Researcher: How does a binder grip a surface where greasy side chains lie right beside acidic ones? That is the problem on this phosphopantetheine-binding protein from Rummeliibacillus.

The target is MTKQELKTLVQEYLDEDLEEVDWTESLLDLGMDSIRMMAIVDDIRVTGINVNFMEFAEKPSLEGWYNAITLHTN

The starting minibinder, of 92 residues, is SNYLDDYESVEEFIEEVKELLKDYPRAEIIFKPEGDIDIFIEDKNGNETLLLLIKDEDGRYRLFRYDKETGEEEEITAREIIDIIREIVENN

Predicted starting complex, target first:
């Protein structure tokens, strides 16, 4: 999964425009919640990448999520 | 009307949850900025349970289990949360 693919996926769940967002900024400050976070984790798992919800919850930013995705990508 | 059943406070309730989970590594309690609390638990088969404590305007907590199949929250009691957690911990 590329950075652009991740940003496009997360954008589906947020009203805020992510195009110029700082990748270290907390998505919770942008309106992300635990239900949408779980849905995003499930969407990523459908692509074959077995990310963990706790990893996403601990570092709830585009950078943190991208790093977790990279670690679980073969 | 009694969101926390026999518990006098959310702090008392969360201390019992922490005690139940003290030796269970596949769980996390997430304290959110506005005071909402999530409890996440994964069993040894990878089944995920997400429990939500949502603070209302009066500072009282409403308690929910998230249902991934429907995308909806089902309101539950504090006792039901304790029973869910205990069953997962005791069987995993």
């Amino acid at each position: 999964m590329t950075k652009q693919e991740l940003k496009t996926l997360v954008q589906e769940y947020l009203d805020e425009d992510l195009e110029e967002v700082d990748w270290t900024e907390s998505l919770l400050d942008l309106g992300m919640d635990s239900i949408r976070m779980m849905a995003i984790v499930d969407d990523i798992r459908v692509t074959g990448i077995n990310v963990n919800f706790m990893e996403f919850a601990e570092k709830p930013s585009l950078e943190g999520w991208y790093n977790a995705i990279t670690l679980h990508t073969n | 009307s009694n969101y926390l059943d026999d518990y006098e406070s959310v702090e008392e309730f969360i201390e019992e949850v922490k005690e139940l989970l003290k030796d269970y590594p596949r769980a996390e309690i997430i304290f959110k900025p506005e005071g909402d609390i999530d409890i996440f638990i994964e069993d040894k088969n990878g089944n995920e349970t997400l429990l939500l404590l949502i603070k209302d305007e009066d500072g009282r907590y409403r308690l929910f289990r998230y249902d991934k199949e429907t995308g909806e929250e089902e309101e539950i009691t504090a006792r039901e949360i304790i029973d869910i957690i205990r069953e997962i911990v005791e069987n995993n």

Modeller: The site is mostly helical. The target offers nonpolar Leu28, Ile35, Met38, Phe53, Met54 and Ala57, interspersed with Ser34 and the acids Asp29, Asp33 and Asp42. The binder meets it mainly with its strands. Every structure and outcome here is computed, with a prediction rather than an assay deciding each verdict. Each mutant is compared with the reference, the best design so far.

Researcher: Tell me whether L50F affects how the binder binds the target.

Modeller: It seems to: predicted binding weakens. The binder's Leu50, on strand 3, rests against target Ser34 and Met38. With phenylalanine, the complex cannot be placed reliably. The rigid ring may be too bulky there, so leucine stays.

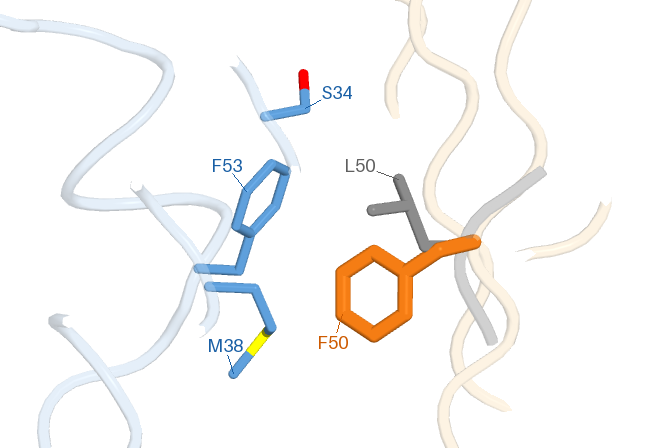
L50F near target Ser34, Met38 and Phe53, with the old side chain gray, the new one orange and target residues blue. Only one of the repeated predictions is pictured each time, with dashes for its possible hydrogen bonds; the text follows the consensus of the predictions, so the two can differ.

Researcher: Briefly: Y66Q and binding?

Modeller: Impairs it, in the prediction. The binder's Tyr66, on strand 4, covers target Ile35, and the glutamine mutant has no dependable docking arrangement. A flexible amide is probably a poor substitute for a broad ring against that branched hydrocarbon.

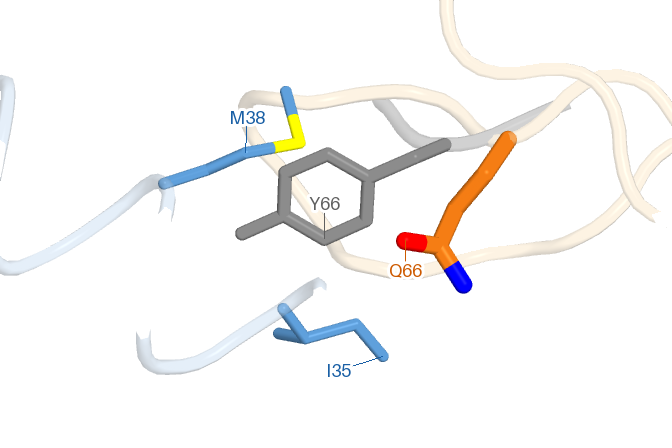
Y66Q beside target Ile35 and Met38.

Researcher: Should K32F go into the affinity-maturation round?

Modeller: Yes; it is predicted to boost binding greatly. The binder's Lys32, on strand 1, only grazes target Ser34, whereas phenylalanine lies against target Leu28 and Asp33. Covering the leucine with a nonpolar ring plausibly explains the gain. This mutant becomes the reference.

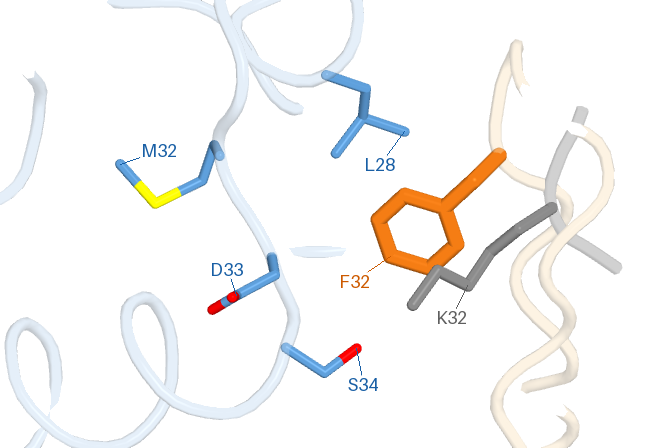
K32F among target Leu28, Met32, Asp33 and Ser34.

Researcher: Does Y66M affect binding?

Modeller: It seems to: predicted binding weakens sharply. The binder's Tyr66 contact with target Ile35 gives way to an uncertain pose. Methionine is nonpolar yet falls short, as glutamine does, which suggests that the ring's shape matters as well as its greasiness.

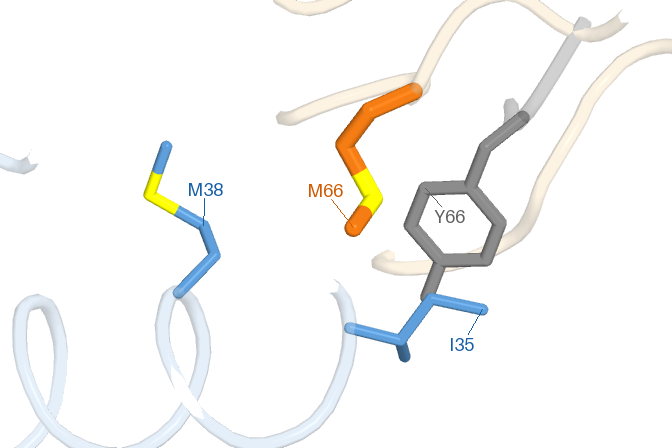
Y66M beside target Ile35 and Met38.

Researcher: In short, E73M and binding?

Modeller: Impairs it, as modelled. Binder position 73, on strand 5, just brushes target Ile35 with either side chain. Methionine gains no real packing, but the contacts don't explain the decline. Glutamate stays.

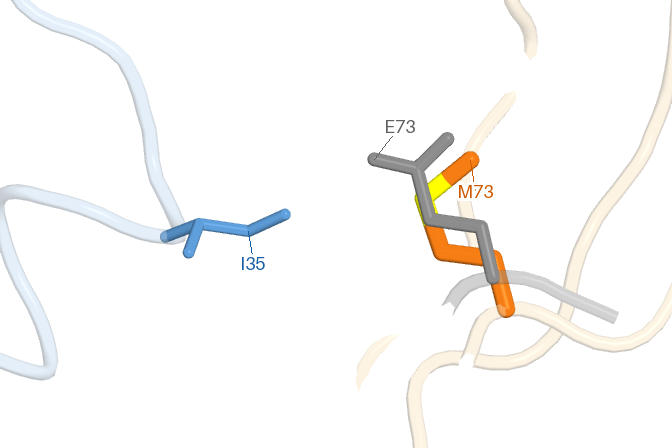
E73M near target Ile35.

Researcher: Does E48S belong in the maturation round?

Modeller: Optional; predicted binding seems unaffected. The binder's Glu48, on strand 3, leans on target Met38 but sits near the like charge of target Asp42. Serine removes that charge and most of the contact, while binder Glu28 reaches target Ala57 and binder Phe40 reaches Met38. Gains and losses may cancel, and the reference keeps glutamate.

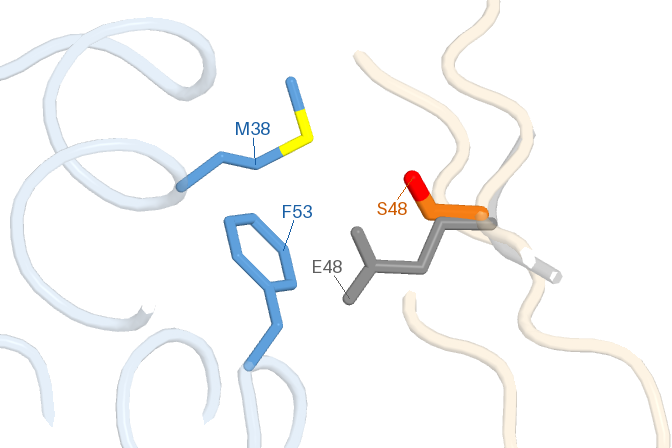
E48S near target Met38 and Phe53.

Researcher: Tell me whether L50A affects binding.

Modeller: It seems to: modelled binding weakens greatly. In the reference, binder Leu50 contacts target Ser34, Ile35 and Met38. Alanine meets target Phe53 instead, as the pose shifts. Some new contacts form, but binder Ile30, Pro33 and Glu48 lose target Phe53, Asp29 and Met38, respectively. With both a larger and a smaller residue faring worse, leucine's size appears to suit this spot.

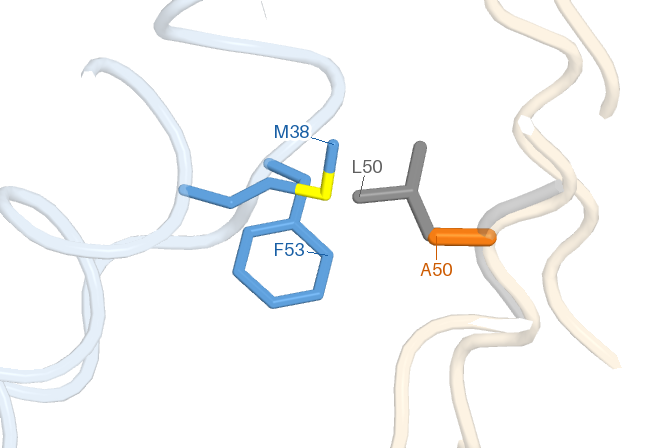
L50A with target Met38 and Phe53, the old binder laid onto the new pose.

Researcher: Briefly: E48F and binding?

Modeller: Impairs it, by prediction. Phenylalanine keeps the contact with target Met38 and removes the like charge near target Asp42. Binder Tyr66 also reaches Met38, and binder Glu28 reaches target Ala57. That sounds favorable, so the contacts leave the loss unexplained. Neither replacement of Glu48 shows a benefit from removing the charge.

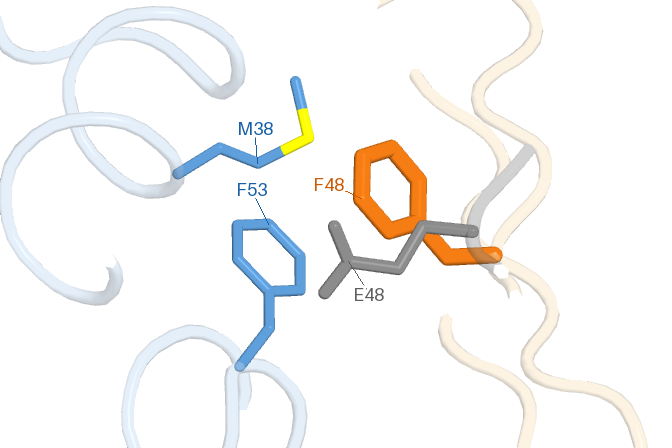
E48F near target Met38 and Phe53.

Researcher: Should F40Y go into the round?

Modeller: Yes; it is expected to boost binding. The binder's Phe40, on strand 2, sits against target Phe53 and Met54. Tyrosine keeps both and extends to target Met38, while binder Glu28 gains target Ala57. No new hydrogen bond appears, so the benefit may come from fuller coverage of the patch. F40Y joins K32F in the reference.

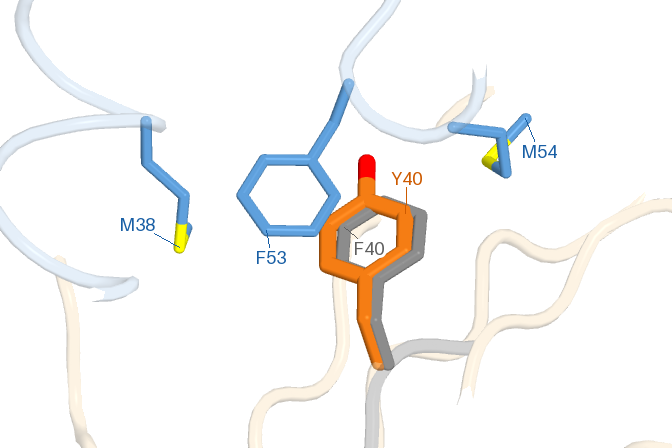
F40Y against target Met38, Phe53 and Met54.

Researcher: Does F13L change how the binder binds?

Modeller: It doesn't appear to, in the prediction. Binder position 13 lies in helix 1, and neither residue makes lasting contact with the target. A nonpolar swap away from the interface seems tolerated, but the reference keeps phenylalanine.

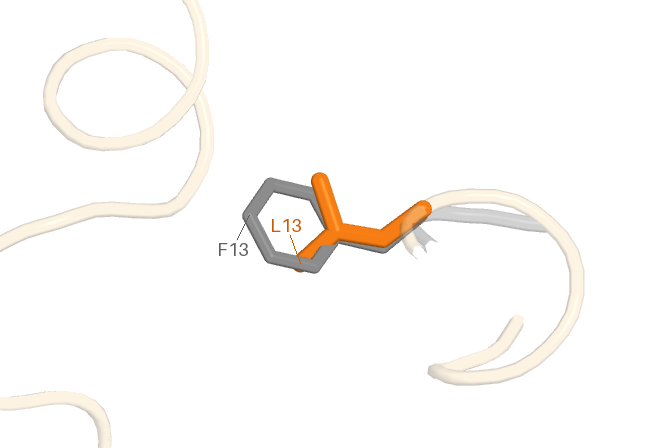
F13L, with no target residue close enough to be drawn.

Researcher: P33A and binding?

Modeller: Impairs it heavily, as computed. The binder's Pro33, in a loop, nestles against target Leu28 and Asp29, and alanine holds neither. Elsewhere, binder Glu48 loses target Met38 and binder Glu28 loses target Ala57. New polar links, including a salt bridge from Glu48 to target Arg45, don't compensate. Proline probably both supplies contact surface and stiffens the loop.

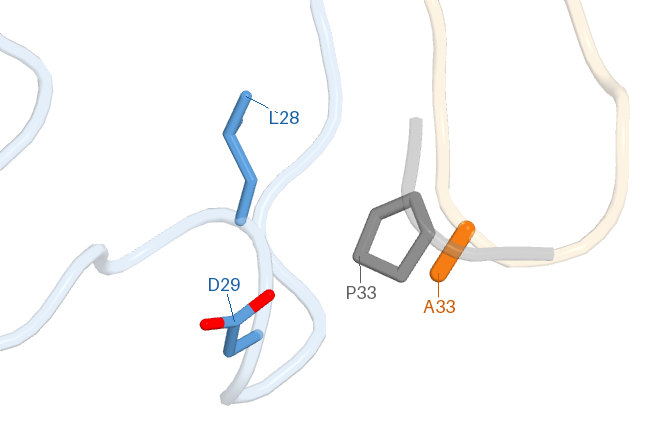
P33A beside target Leu28 and Asp29.

Researcher: Is Y40S one for the maturation round?

Modeller: No; it is predicted to undermine binding severely. The binder's Tyr40 spans target Met38, Phe53 and Met54, and with serine no trustworthy pose emerges. Serine has a hydroxyl but no ring, so the aromatic surface shared by phenylalanine and tyrosine is likely the essential part.

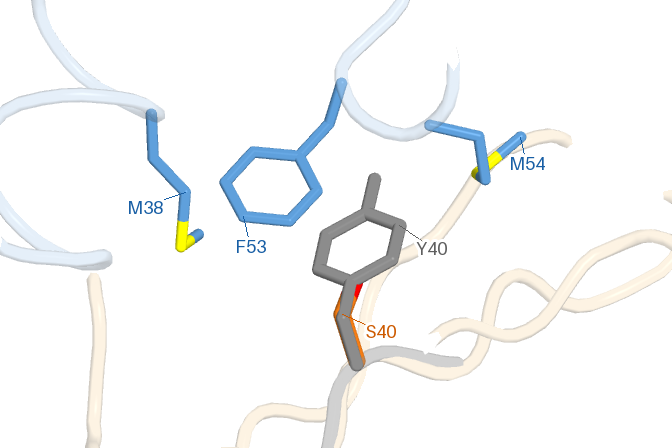
Y40S with target Met38, Phe53 and Met54, the mutant laid onto the earlier design's pose.

Researcher: Tell me whether F32H affects binding.

Modeller: It seems to: predicted binding drops steeply. Histidine retains target Asp33 but lets go of target Leu28, which the binder's Phe32 covers. Binder Glu28 and Glu48 also lose target Ala57 and Met38, respectively. A smaller, more polar ring seems a poor partner for the leucine.

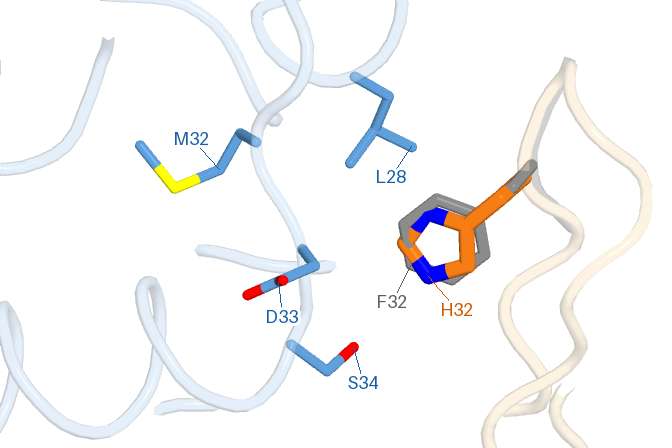
F32H among target Leu28, Met32, Asp33 and Ser34.

Researcher: Briefly: K68D and binding?

Modeller: Impairs it badly, in the model. The binder's Lys68, in a loop, lies along target Met38 and forms a salt bridge with target Asp42. Aspartate loses both interactions and only skims Asp42, now a like charge. Other contacts rearrange, with binder Tyr40 losing Met38 and binder Pro33 losing target Asp29. Lysine's length and positive charge probably both help.

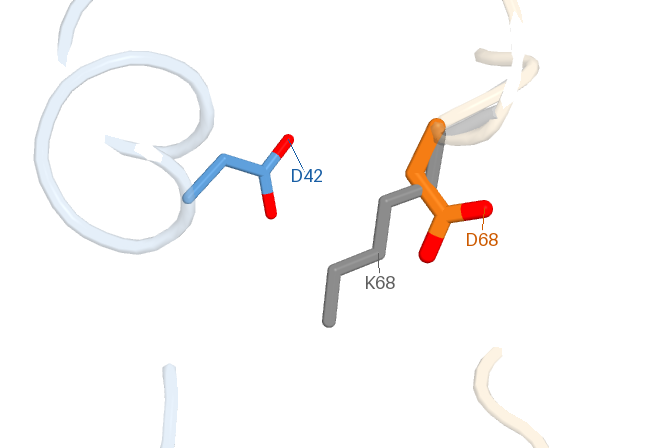
K68D near target Asp42, the old binder laid onto the new pose.

Researcher: Should I30R go forward for maturation?

Modeller: No; it is expected to undermine binding greatly. The binder's Ile30, on strand 1, fits against target Phe53 and Ala57. Arginine leaves the binder's placement unresolved, presumably because a long, charged side chain is costly to bury on that nonpolar surface.

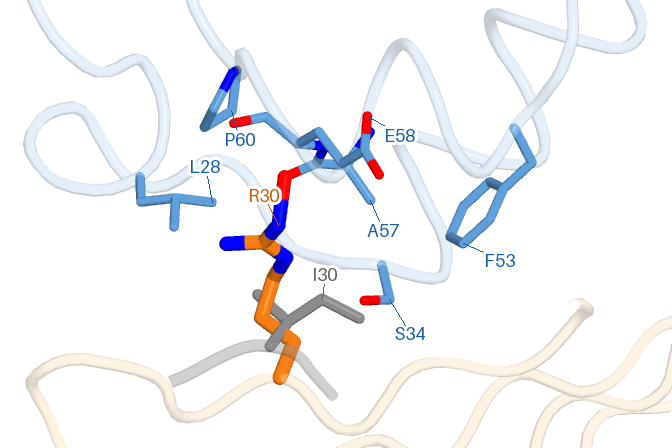
I30R among target Leu28, Ser34, Phe53, Ala57, Glu58 and Pro60.

Researcher: Does P33R affect binding?

Modeller: It seems to: computed binding is far weaker. Arginine contacts target Asp29 and forms a salt bridge with it, but gives up proline's contact with target Leu28. Binder Glu48 also loses target Met38. A charge pair apparently cannot replace proline's compact fit.

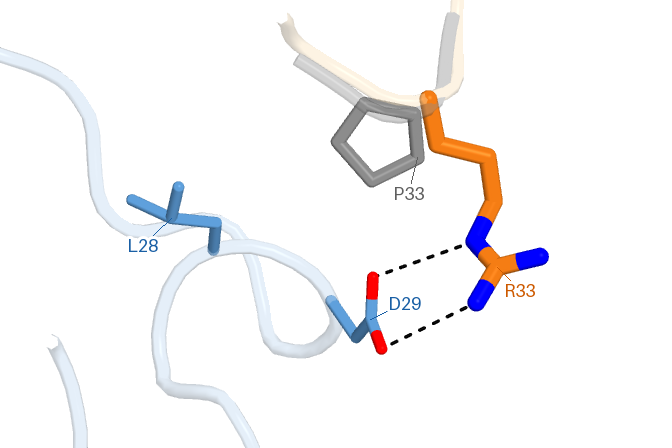
P33R beside target Leu28 and Asp29.

Researcher: In short, P33H and binding?

Modeller: Impairs it strongly, as predicted. Histidine loses target Leu28 and scarcely reaches target Asp29. Binder Leu50 gains target Ile35, but binder Glu28 loses target Ala57, and binder Lys68 nears the like charge of target Arg45. Alanine, arginine and histidine all forfeit Leu28, pointing to proline's shape or backbone constraint.

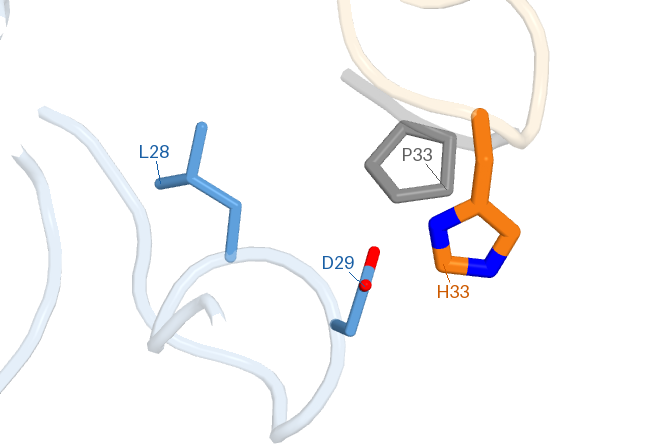
P33H beside target Leu28 and Asp29.

Researcher: Should F32Y go into the round?

Modeller: No; it is predicted to undermine binding greatly. Tyrosine keeps the contacts of binder Phe32 with target Leu28 and Asp33, and adds hydrogen bonds to target Ser34, including its backbone. The contacts alone don't explain the loss. Perhaps stripping water from the hydroxyl costs more than those bonds repay, which would fit histidine's poor showing too.

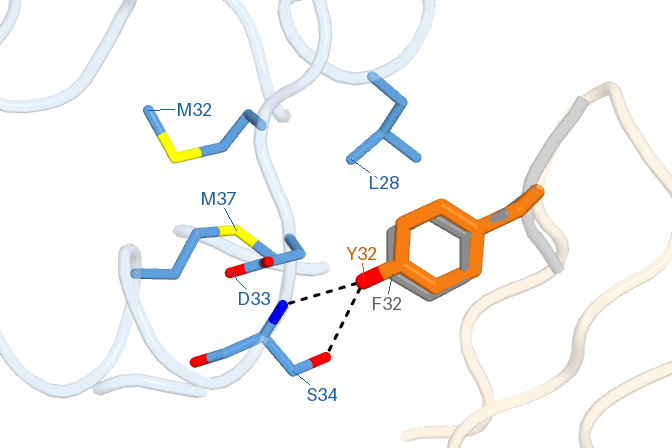
F32Y among target Leu28, Met32, Asp33, Ser34 and Met37.

Researcher: Tell me whether E28V affects binding.

Modeller: It seems to: predicted binding improves. The binder's Glu28, on strand 1, contacts target Ala57, while valine also engages target Phe53 and Met54. A compact, branched side chain likely suits both the strand and this nonpolar patch better than an acid does. This mutant becomes the reference.

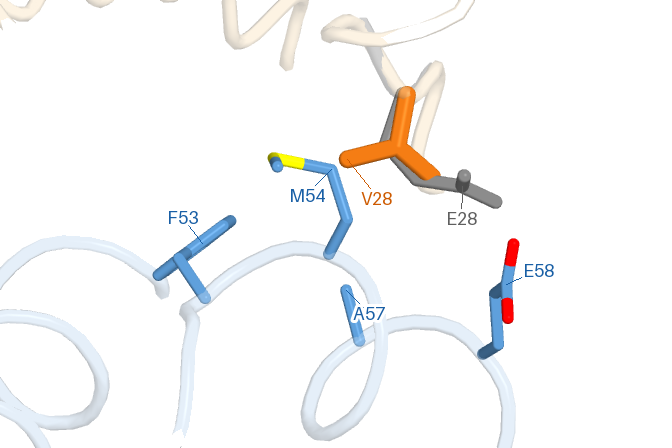
E28V near target Phe53, Met54, Ala57 and Glu58.

Researcher: Which design is best overall?

Modeller: The one carrying E28V+K32F+F40Y. Its predicted binding is far better than the starting design's, and its interface is modelled with confidence.

Its sequence is SNYLDDYESVEEFIEEVKELLKDYPRAVIIFFPEGDIDIYIEDKNGNETLLLLIKDEDGRYRLFRYDKETGEEEEITAREIIDIIREIVENN

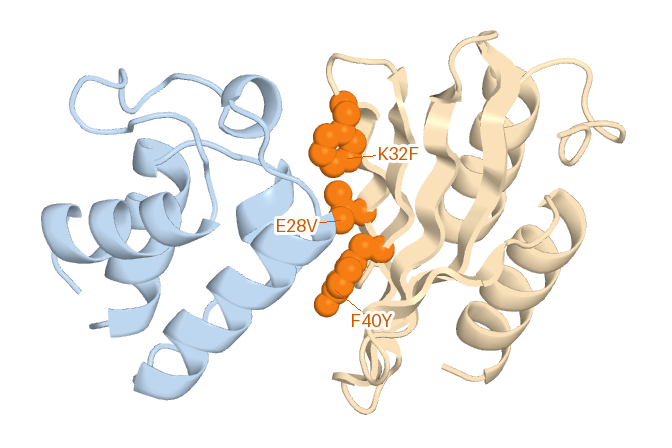
The whole final complex, with the target pale blue, the binder pale orange and the side chains that differ from the start as orange spheres.

Researcher: So what does this target want from a binder?

Modeller: The predictions favor closely fitted, largely nonpolar coverage. Binder Val28 and Ile30 supply branched side chains for the patch around target Phe53 and Ala57, and binder Tyr40 spreads a ring across target Met38, Phe53 and Met54. Around target Leu28, the preference is for phenylalanine at binder position 32 and proline at 33. Binder position 50 favors leucine against target Ser34 and Met38, and position 66 favors tyrosine over target Ile35.

Among polar contacts, the predictions favor keeping binder Lys68 paired with target Asp42. Binder Asp38 also hydrogen-bonds to target Ser34, though no edit tests it.

On the binder, they argue against polar rings at 32, arginine at 30, an acid at 68, replacing Pro33, resizing Leu50, or removing the rings at 40 and 66. Extra greasiness at 48 or 73 is disfavored too, and a new hydrogen bond or salt bridge is no guarantee of better predicted binding.